# Editing a helical minibinder against a DUF5606 protein

A phenylalanine on a strand, with lysines nearby and a polar loop alongside, marks the binding site on the target, a DUF5606 domain-containing protein from Membranihabitans. All structures and binding outcomes described here are computed predictions, not measurements.

Target sequence: MKIKELMSVSGLPGLYRLIATKQTGIVAESVKTGQKKFLSARSYQFSPLESIAIYTDSDALPLEDVFARMKDNPPTEGMNKADLREYFTEVIPDHDQSKVYASDIKKIVAWFTYLNENGYLEEEEVEDEAEVEENSEKEEERDTEESEDISEEE

Starting binder, 93 residues: HHHLSPEERVEQRKMRRLEARMANLMVLVYVQKKAAKTPKAKRAFARLLNRVDNLLYELLDNAHRFELHDRYKSEFEELYSEHERLVRKYKGQ

Here is the predicted structure of the unmutated complex.
Amino acid sequence: MKIKELMSVSGLPGLYRLIATKQTGIVAESVKTGQKKFLSARSYQFSPLESIAIYTDSDALPLEDVFARMKDNPPTEGMNKADLREYFTEVIPDHDQSKVYASDIKKIVAWFTYLNENGYLEEEEVEDEAEVEENSEKEEERDTEESEDISEEE
Amino acid sequence: HHHLSPEERVEQRKMRRLEARMANLMVLVYVQKKAAKTPKAKRAFARLLNRVDNLLYELLDNAHRFELHDRYKSEFEELYSEHERLVRKYKGQ
């Protein structure tokens, strides 16, 4: 799945791609619109999708695994609170209903719908090999670029 | 609604607006740095980006000190002018 760089931002709708990290926050790009924004770490809380998990009776289930199950049983449109709970119980029979709210499920369904329709939930085994080679040879991806550029000026 | 007088709420909004202007400048400078075709242009925008980031850090660390707003605004306007200057200087580079 191509979601490692994606995050949810508290108080903002939709998903964002991490573009660069600064001491004060991040440069982020709206996945839906492509608009770049700088989001201050003091004003926003960032939740990388890869760090999100759903509470269950046993171990927490990573969001990637939740999305994988949802691909096998896609959500329908127009679900109310009870529908969302019933759907999510079908996907994760033992999810902790005291900690997972209908609003969380609604958000996860909205993320899934967008990400699945736009190819983000596809397997990427070949891309992982190419990405590893590219990352090992390039230092300017996201977090190190500004520091090394500044060093060259000195 | 606690603890801020109406006057203090006005000052807080001014600080938040200045923060938003600095955040927008961060994006503008970042975009110029990535679009730059020469190492010299890239370094110039990288230095400016770091200066904006440092000023924003100070603003956020002192967001409650409303007396500093005009100083930070003046420093921001200098950085914004420098951005405009670099854009003209390195056009096409």

The binder's first helix lies across target Phe38 and the neighbouring strands, while its second meets target loop residues Gln23, Thr24 and Arg42. Each variant is made from, and compared with, the best design so far, called the baseline.

## A46R and L49Q

The predicted change in binding for A46R with L49Q is a large decrease. In the binder's second helix, Ala46 has no steady contact and Leu49 rests against target Lys22. The variant cannot be placed confidently, so neither edit can be singled out, and both are dropped.

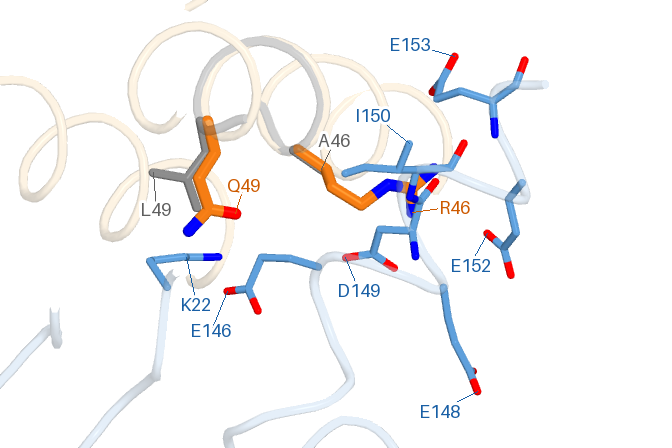
A46R and L49Q overlaid on the earlier pose, with old side chains in gray, new ones in orange and target residues, including Lys22, Glu146 and Glu153, in blue. Dashes in these pictures mark polar contacts in a single prediction; only those that persist from model to model count as bonds in the text.

## E19D, L49D and L56P

For the E19D, L49D and L56P variant, predicted affinity falls sharply. In the baseline, binder Glu19 hydrogen-bonds to target Ser43, and binder Leu49 and Leu56 cover target Lys22, Thr24 and Phe38. No reliable pose emerges, possibly because proline disrupts the second helix, and the baseline stands.

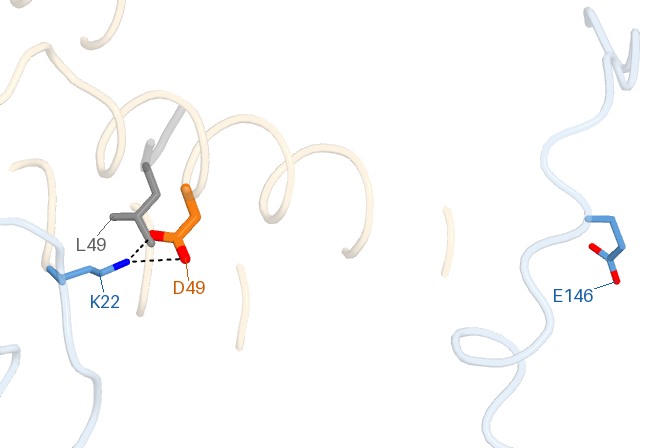
L49D with target Lys22 and Glu146.

## R47P, L56I and L60I

With R47P, L56I and L60I, the binder is expected to be a far looser partner. Binder Arg47 originally forms a salt bridge with target Glu153, and the leucines lie against target Thr24, Phe38 and Arg42. Proline and beta-branched isoleucine may both strain the helix, but there is no dependable pose to inspect. The edits are discarded.

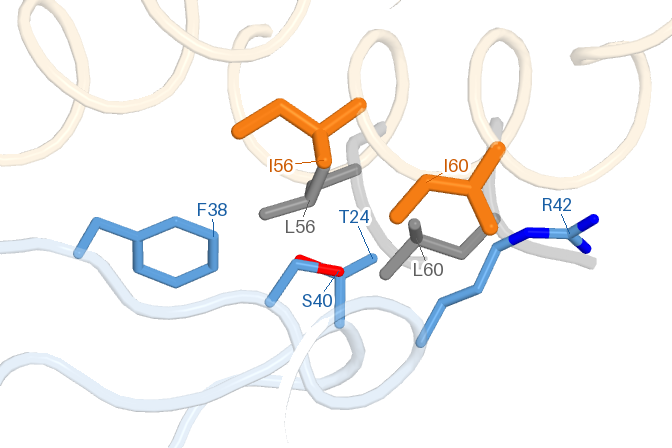
L60I and L56I with target Thr24, Phe38, Ser40 and Arg42.

## N54E, L56S and Y57W

The prediction for N54E, L56S and Y57W is much worse. Binder Asn54 hydrogen-bonds to target Gln23 in the baseline, while binder Leu56 and Tyr57 together cover target Gln23, Thr24 and Phe38. The variant's placement is uncertain, though serine plausibly removes useful nonpolar surface. The starting design remains the baseline.

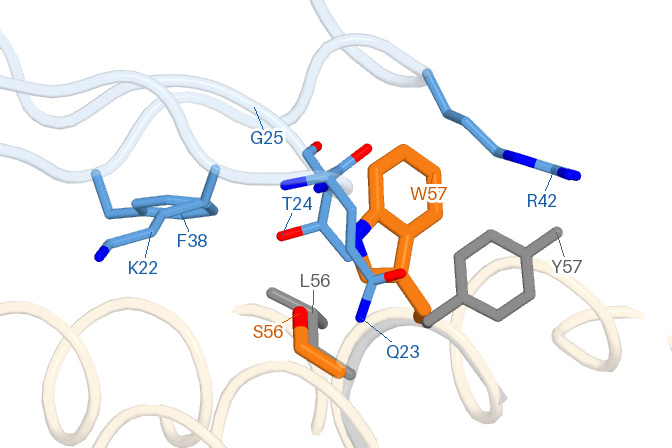
Y57W and L56S overlaid on the earlier pose, near target Gln23, Thr24 and Phe38.

## K34E

Carrying K34E, the modelled complex appears more stable than the baseline. Lys34, in the binder's first helix, forms salt bridges with target Glu140 and Glu145, whereas the glutamate has no lasting contact and the pose shifts. Losing salt bridges does not explain a gain, although release from this acidic stretch may let the binder settle better elsewhere. K34E is carried forward.

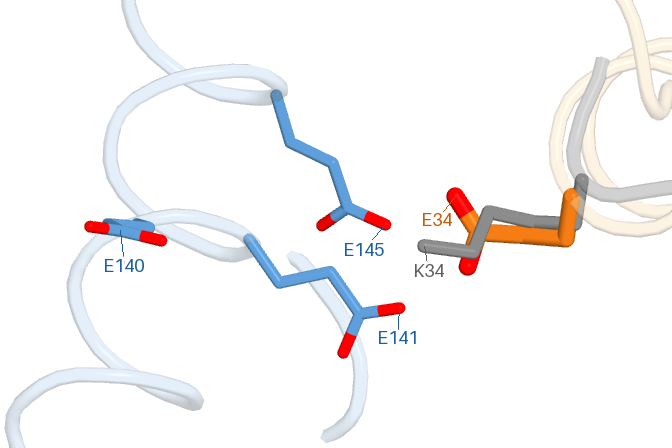
K34E with target Glu140, Glu141 and Glu145.

## L59F and L60E

Predicted binding decreases with L59F and L60E. Binder position 59 has no steady contact before or after. Binder Glu60 keeps the leucine's packing and backbone hydrogen bond with target Arg42 and adds a hydrogen bond to target Ser40, but leaves target Thr24.

In the shifted pose, binder Asp61 gains a salt bridge with target Arg42, and binder Glu19 loses its bond to target Ser43. The new polar contacts may not repay the lost packing, and neither edit is kept.

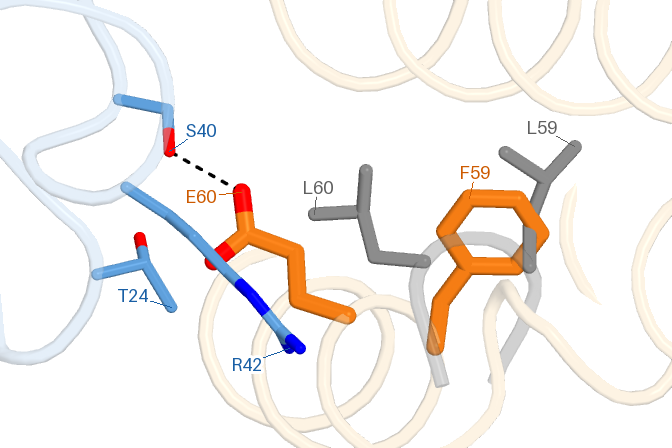
L60E and L59F with target Thr24, Ser40 and Arg42.

## A23V, R43Q and D53R

For the A23V, R43Q and D53R variant, computed affinity drops steeply. In the baseline, binder Ala23 sits against target Phe38, binder Arg43 grazes target Glu148, and binder Asp53 hydrogen-bonds to target Gln23 and Thr24. Valine could crowd the ring and arginine could disrupt the loop bonds, but no credible pose separates these possibilities. The baseline is unchanged.

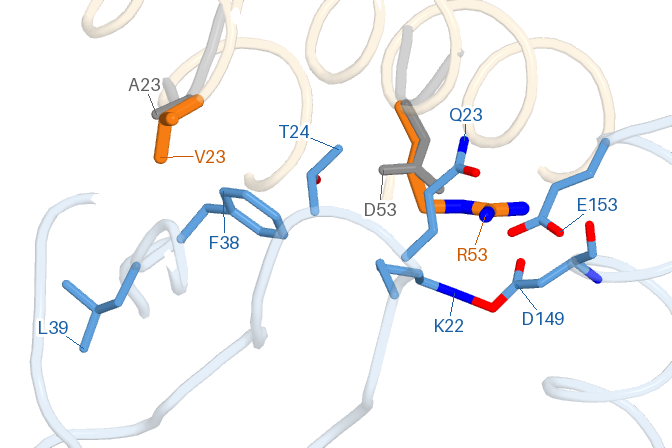
D53R and A23V overlaid on the earlier pose, near target Lys22, Gln23, Thr24 and Phe38.

## A23G, Y30I and L60Y

With A23G, Y30I and L60Y, the binder is predicted to be a tighter partner. Binder Gly23 only brushes target Phe38, where alanine was packed. Binder Ile30 retains target Val27 but gives up the tyrosine's contacts with target Ile19, Ala20 and Lys36. Binder Tyr60 preserves the contacts with target Thr24 and Arg42 and hydrogen-bonds to target Ser40, combining a ring for packing with a polar tip.

As the pose shifts, binder Asn50 bonds to target Lys22 and binder Asp53 to the backbone of target Thr24. Binder Lys33 moves away from the like charge of target Lys22, and binder Glu19 loses target Ser43. All three edits enter the baseline, with their separate contributions unresolved.

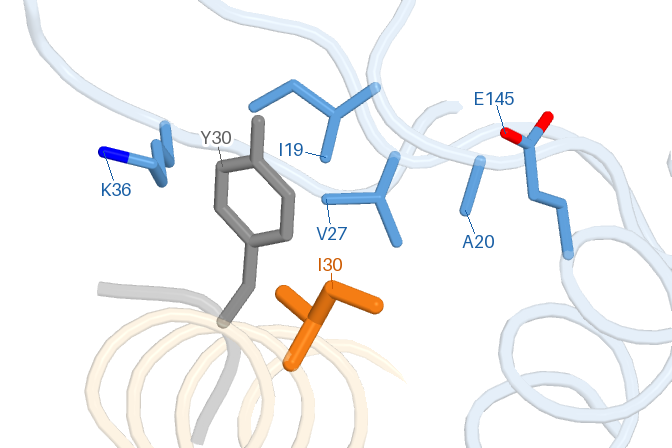
Y30I with target Ile19, Ala20, Val27, Lys36 and Glu145.

## G23A

The reversion G23A is predicted to bind far worse. The restored methyl group presses on target Phe38, which glycine scarcely reaches, and the pose shifts. This isolated edit shows that glycine matters in the current baseline, probably by leaving room for the ring against the first helix. Binder Gly23 stays.

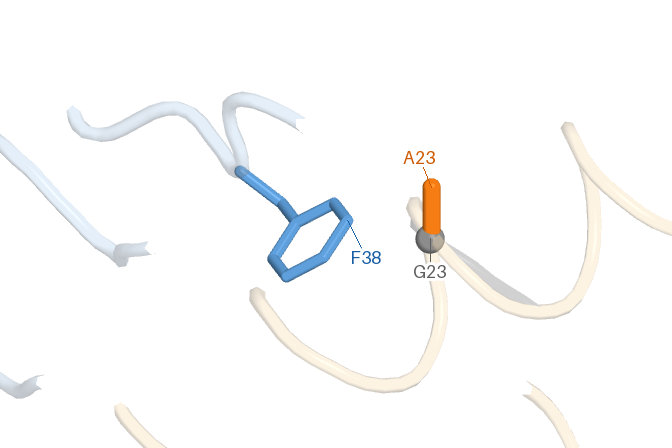
G23A at target Phe38, with the old binder overlaid on the new pose.

## L56I and E58D

Carrying L56I and E58D, the modelled complex appears less stable. Binder Ile56 meets target Thr24 and Phe38 as leucine does, and neither acid at binder position 58 holds a contact. The pose moves and binder Asn50 loses its hydrogen bond to target Lys22, which may contribute to the decline. Both edits are dropped.

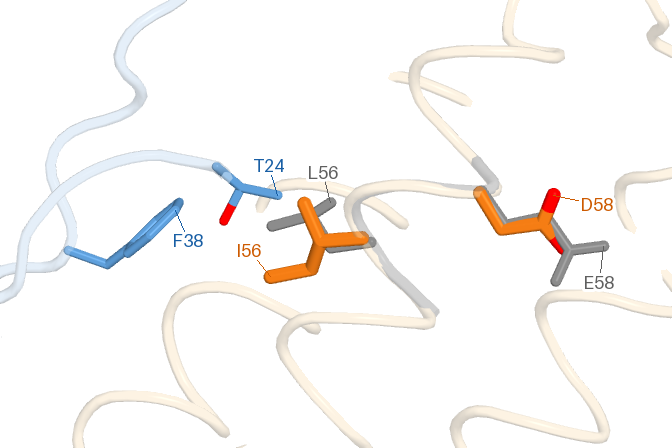
L56I and E58D with target Thr24 and Phe38, the old binder overlaid on the new pose.

## I30L and D53E

The computed effect of I30L with D53E is a large loss of binding. Binder Leu30 still touches target Val27. Binder Glu53 forms a salt bridge with target Lys22 but abandons the aspartate's hydrogen bonds to target Gln23 and Thr24.

Binder Leu49, Asn50 and Asn54 also lose their contacts in the shifted pose, while binder Glu19 gains a bond to target Ser40. Glutamate seems too long for the loop despite its identical charge, and the baseline stands.

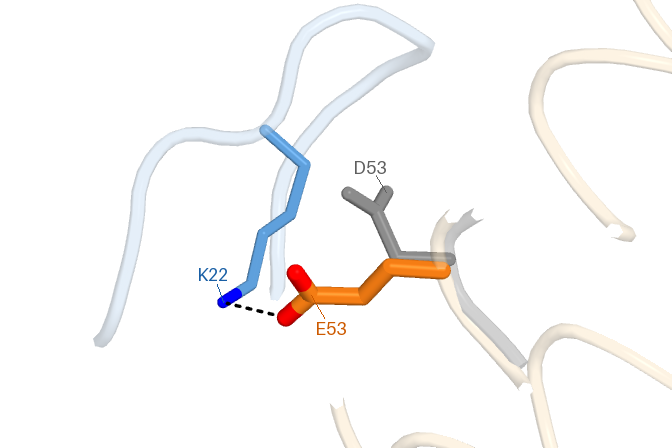
D53E at target Lys22, with the old binder overlaid on the new pose.

## L56I

For L56I alone, predicted affinity falls sharply. Isoleucine again contacts target Thr24 and Phe38, and the shifted pose brings binder Met26 against target Val27. Branching near the backbone may fit this spot poorly, but the contacts do not explain why the loss is larger without E58D. Binder Leu56 is retained.

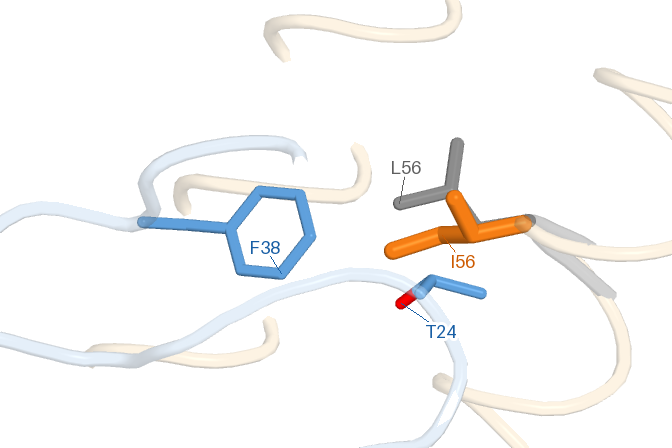
L56I with target Thr24 and Phe38, the old binder overlaid on the new pose.

## A46L and N50T

With A46L and N50T, the binder is expected to be a much looser partner. Binder position 46 still makes no steady contact, binder Thr50 lacks the asparagine's hydrogen bond to target Lys22, and the binder adopts a different pose. That bond may help set the orientation, although the leucine could also be responsible. Neither edit is kept.

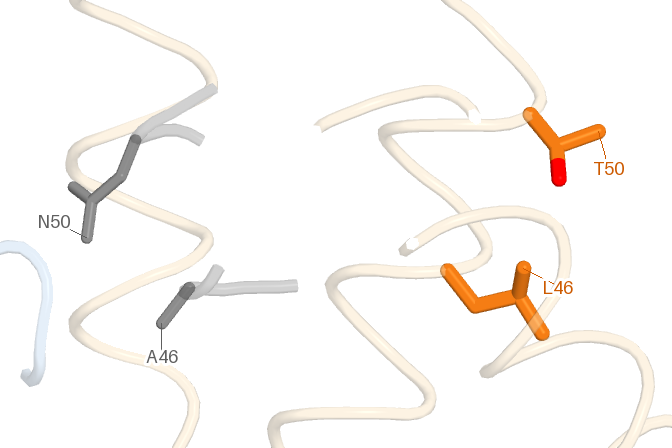
N50T and A46L, with the old binder overlaid on the new pose and no target residue close enough to draw.

## L49A and L59F

The prediction for L49A with L59F is better binding. Binder Ala49 only skims target Lys22, where leucine was packed, and binder Phe59, like the leucine before it, has no persistent target contact. The pose adjusts so that binder Asp53 also rests against target Thr24. A smaller residue at binder position 49 may let the helix seat closer to the loop, but neither edit is tested alone. Both are carried forward.

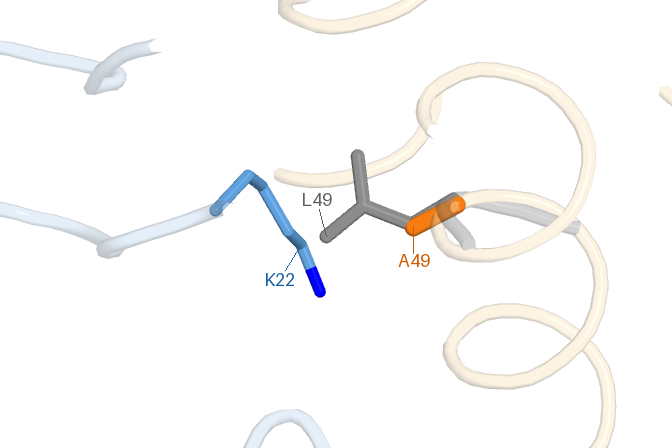
L49A at target Lys22, with the old binder overlaid on the new pose.

## E19T, G23P and R43S

Carrying E19T, G23P and R43S, the modelled complex appears less stable. Binder positions 19 and 43 lose faint contacts with target Ser40 and Glu145, respectively, and binder Pro23 lies against target Phe38. In the shifted pose, binder Tyr60 loses target Thr24 and Ser40, while binder Lys33 gains a salt bridge with target Glu146. Filling the space beside the ring may again be costly, and the edits are discarded.

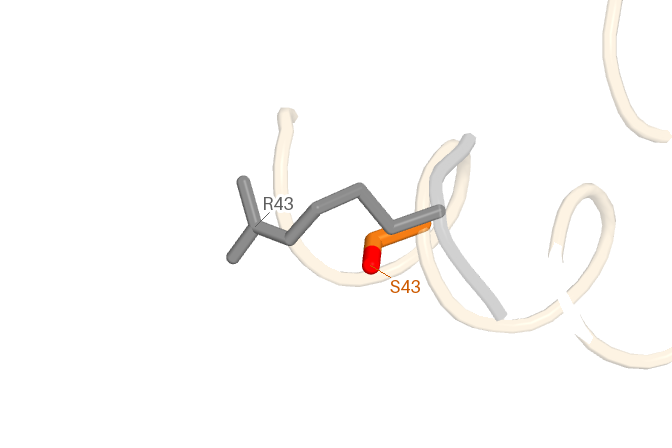
R43S, with the old binder overlaid on the new pose and no target residue near enough to show.

## D53Y

The predicted change in binding for D53Y is a large decrease. Binder Asp53 nestles against target Lys22, Gln23 and Thr24, bonding to side chains and backbone of the latter pair. No trustworthy pose is found with tyrosine, which is probably too bulky to reproduce that network. Aspartate stays.

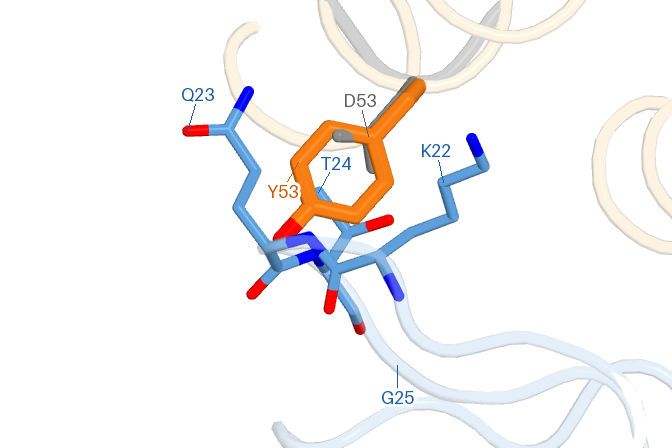
D53Y overlaid on the earlier pose, with target Lys22, Gln23, Thr24 and Gly25.

## I30V, E34Q and L56A

For the I30V, E34Q and L56A variant, computed affinity falls. Binder Val30 keeps the baseline's contacts with target Ala20 and Val27, and binder position 34 still only grazes target Ile19. Binder Ala56 reaches target Thr24 but no longer target Phe38, a plausible source of the loss. The shift also removes binder Asp53's packing against target Thr24 and binder Tyr60's bond to target Ser40. The baseline stands.

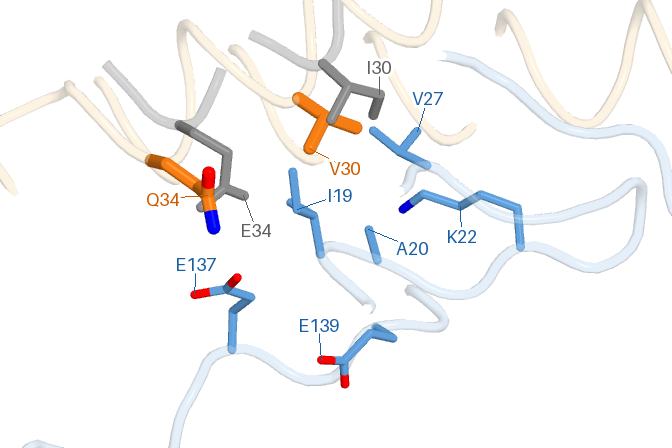
I30V and E34Q with target residues including Ile19, Ala20 and Val27.

## The resulting design

The best design carries A23G, Y30I, K34E, L49A, L59F and L60Y. It is predicted to bind far better than the starting design, with a confidently modelled interface.

Final sequence: HHHLSPEERVEQRKMRRLEARMGNLMVLVIVQKEAAKTPKAKRAFARLANRVDNLLYEFYDNAHRFELHDRYKSEFEELYSEHERLVRKYKGQ

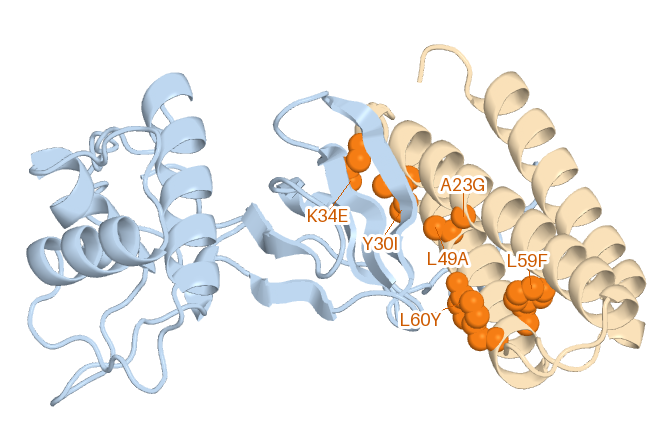
The final complex, with the target in pale blue, the binder in pale orange and side chains that differ from the start as orange spheres.

## What this target wants from a binder

On the binder's first helix, the predictions favor glycine at position 23, facing target Phe38, with nonpolar binder Met26, Val27, Ile30 and Val31 covering the strands. Glutamate is preferred to lysine at binder position 34.

On the second helix, they favor a short acid, binder Asp53, against target Gln23 and Thr24, and binder Leu56 spanning target Thr24 and Phe38. Binder Asn50, Asn54, Tyr57 and Asp61 support this face. Binder Tyr60, which both packs and hydrogen-bonds, is favored only as part of a combination, as are binder Ile30, Ala49 and Phe59.

The predictions disfavor larger residues at binder positions 23 and 53, and every variant that replaces binder Leu56 or puts proline in either helix fares worse. Close fit at the ring and the loop appears to matter more than added salt bridges.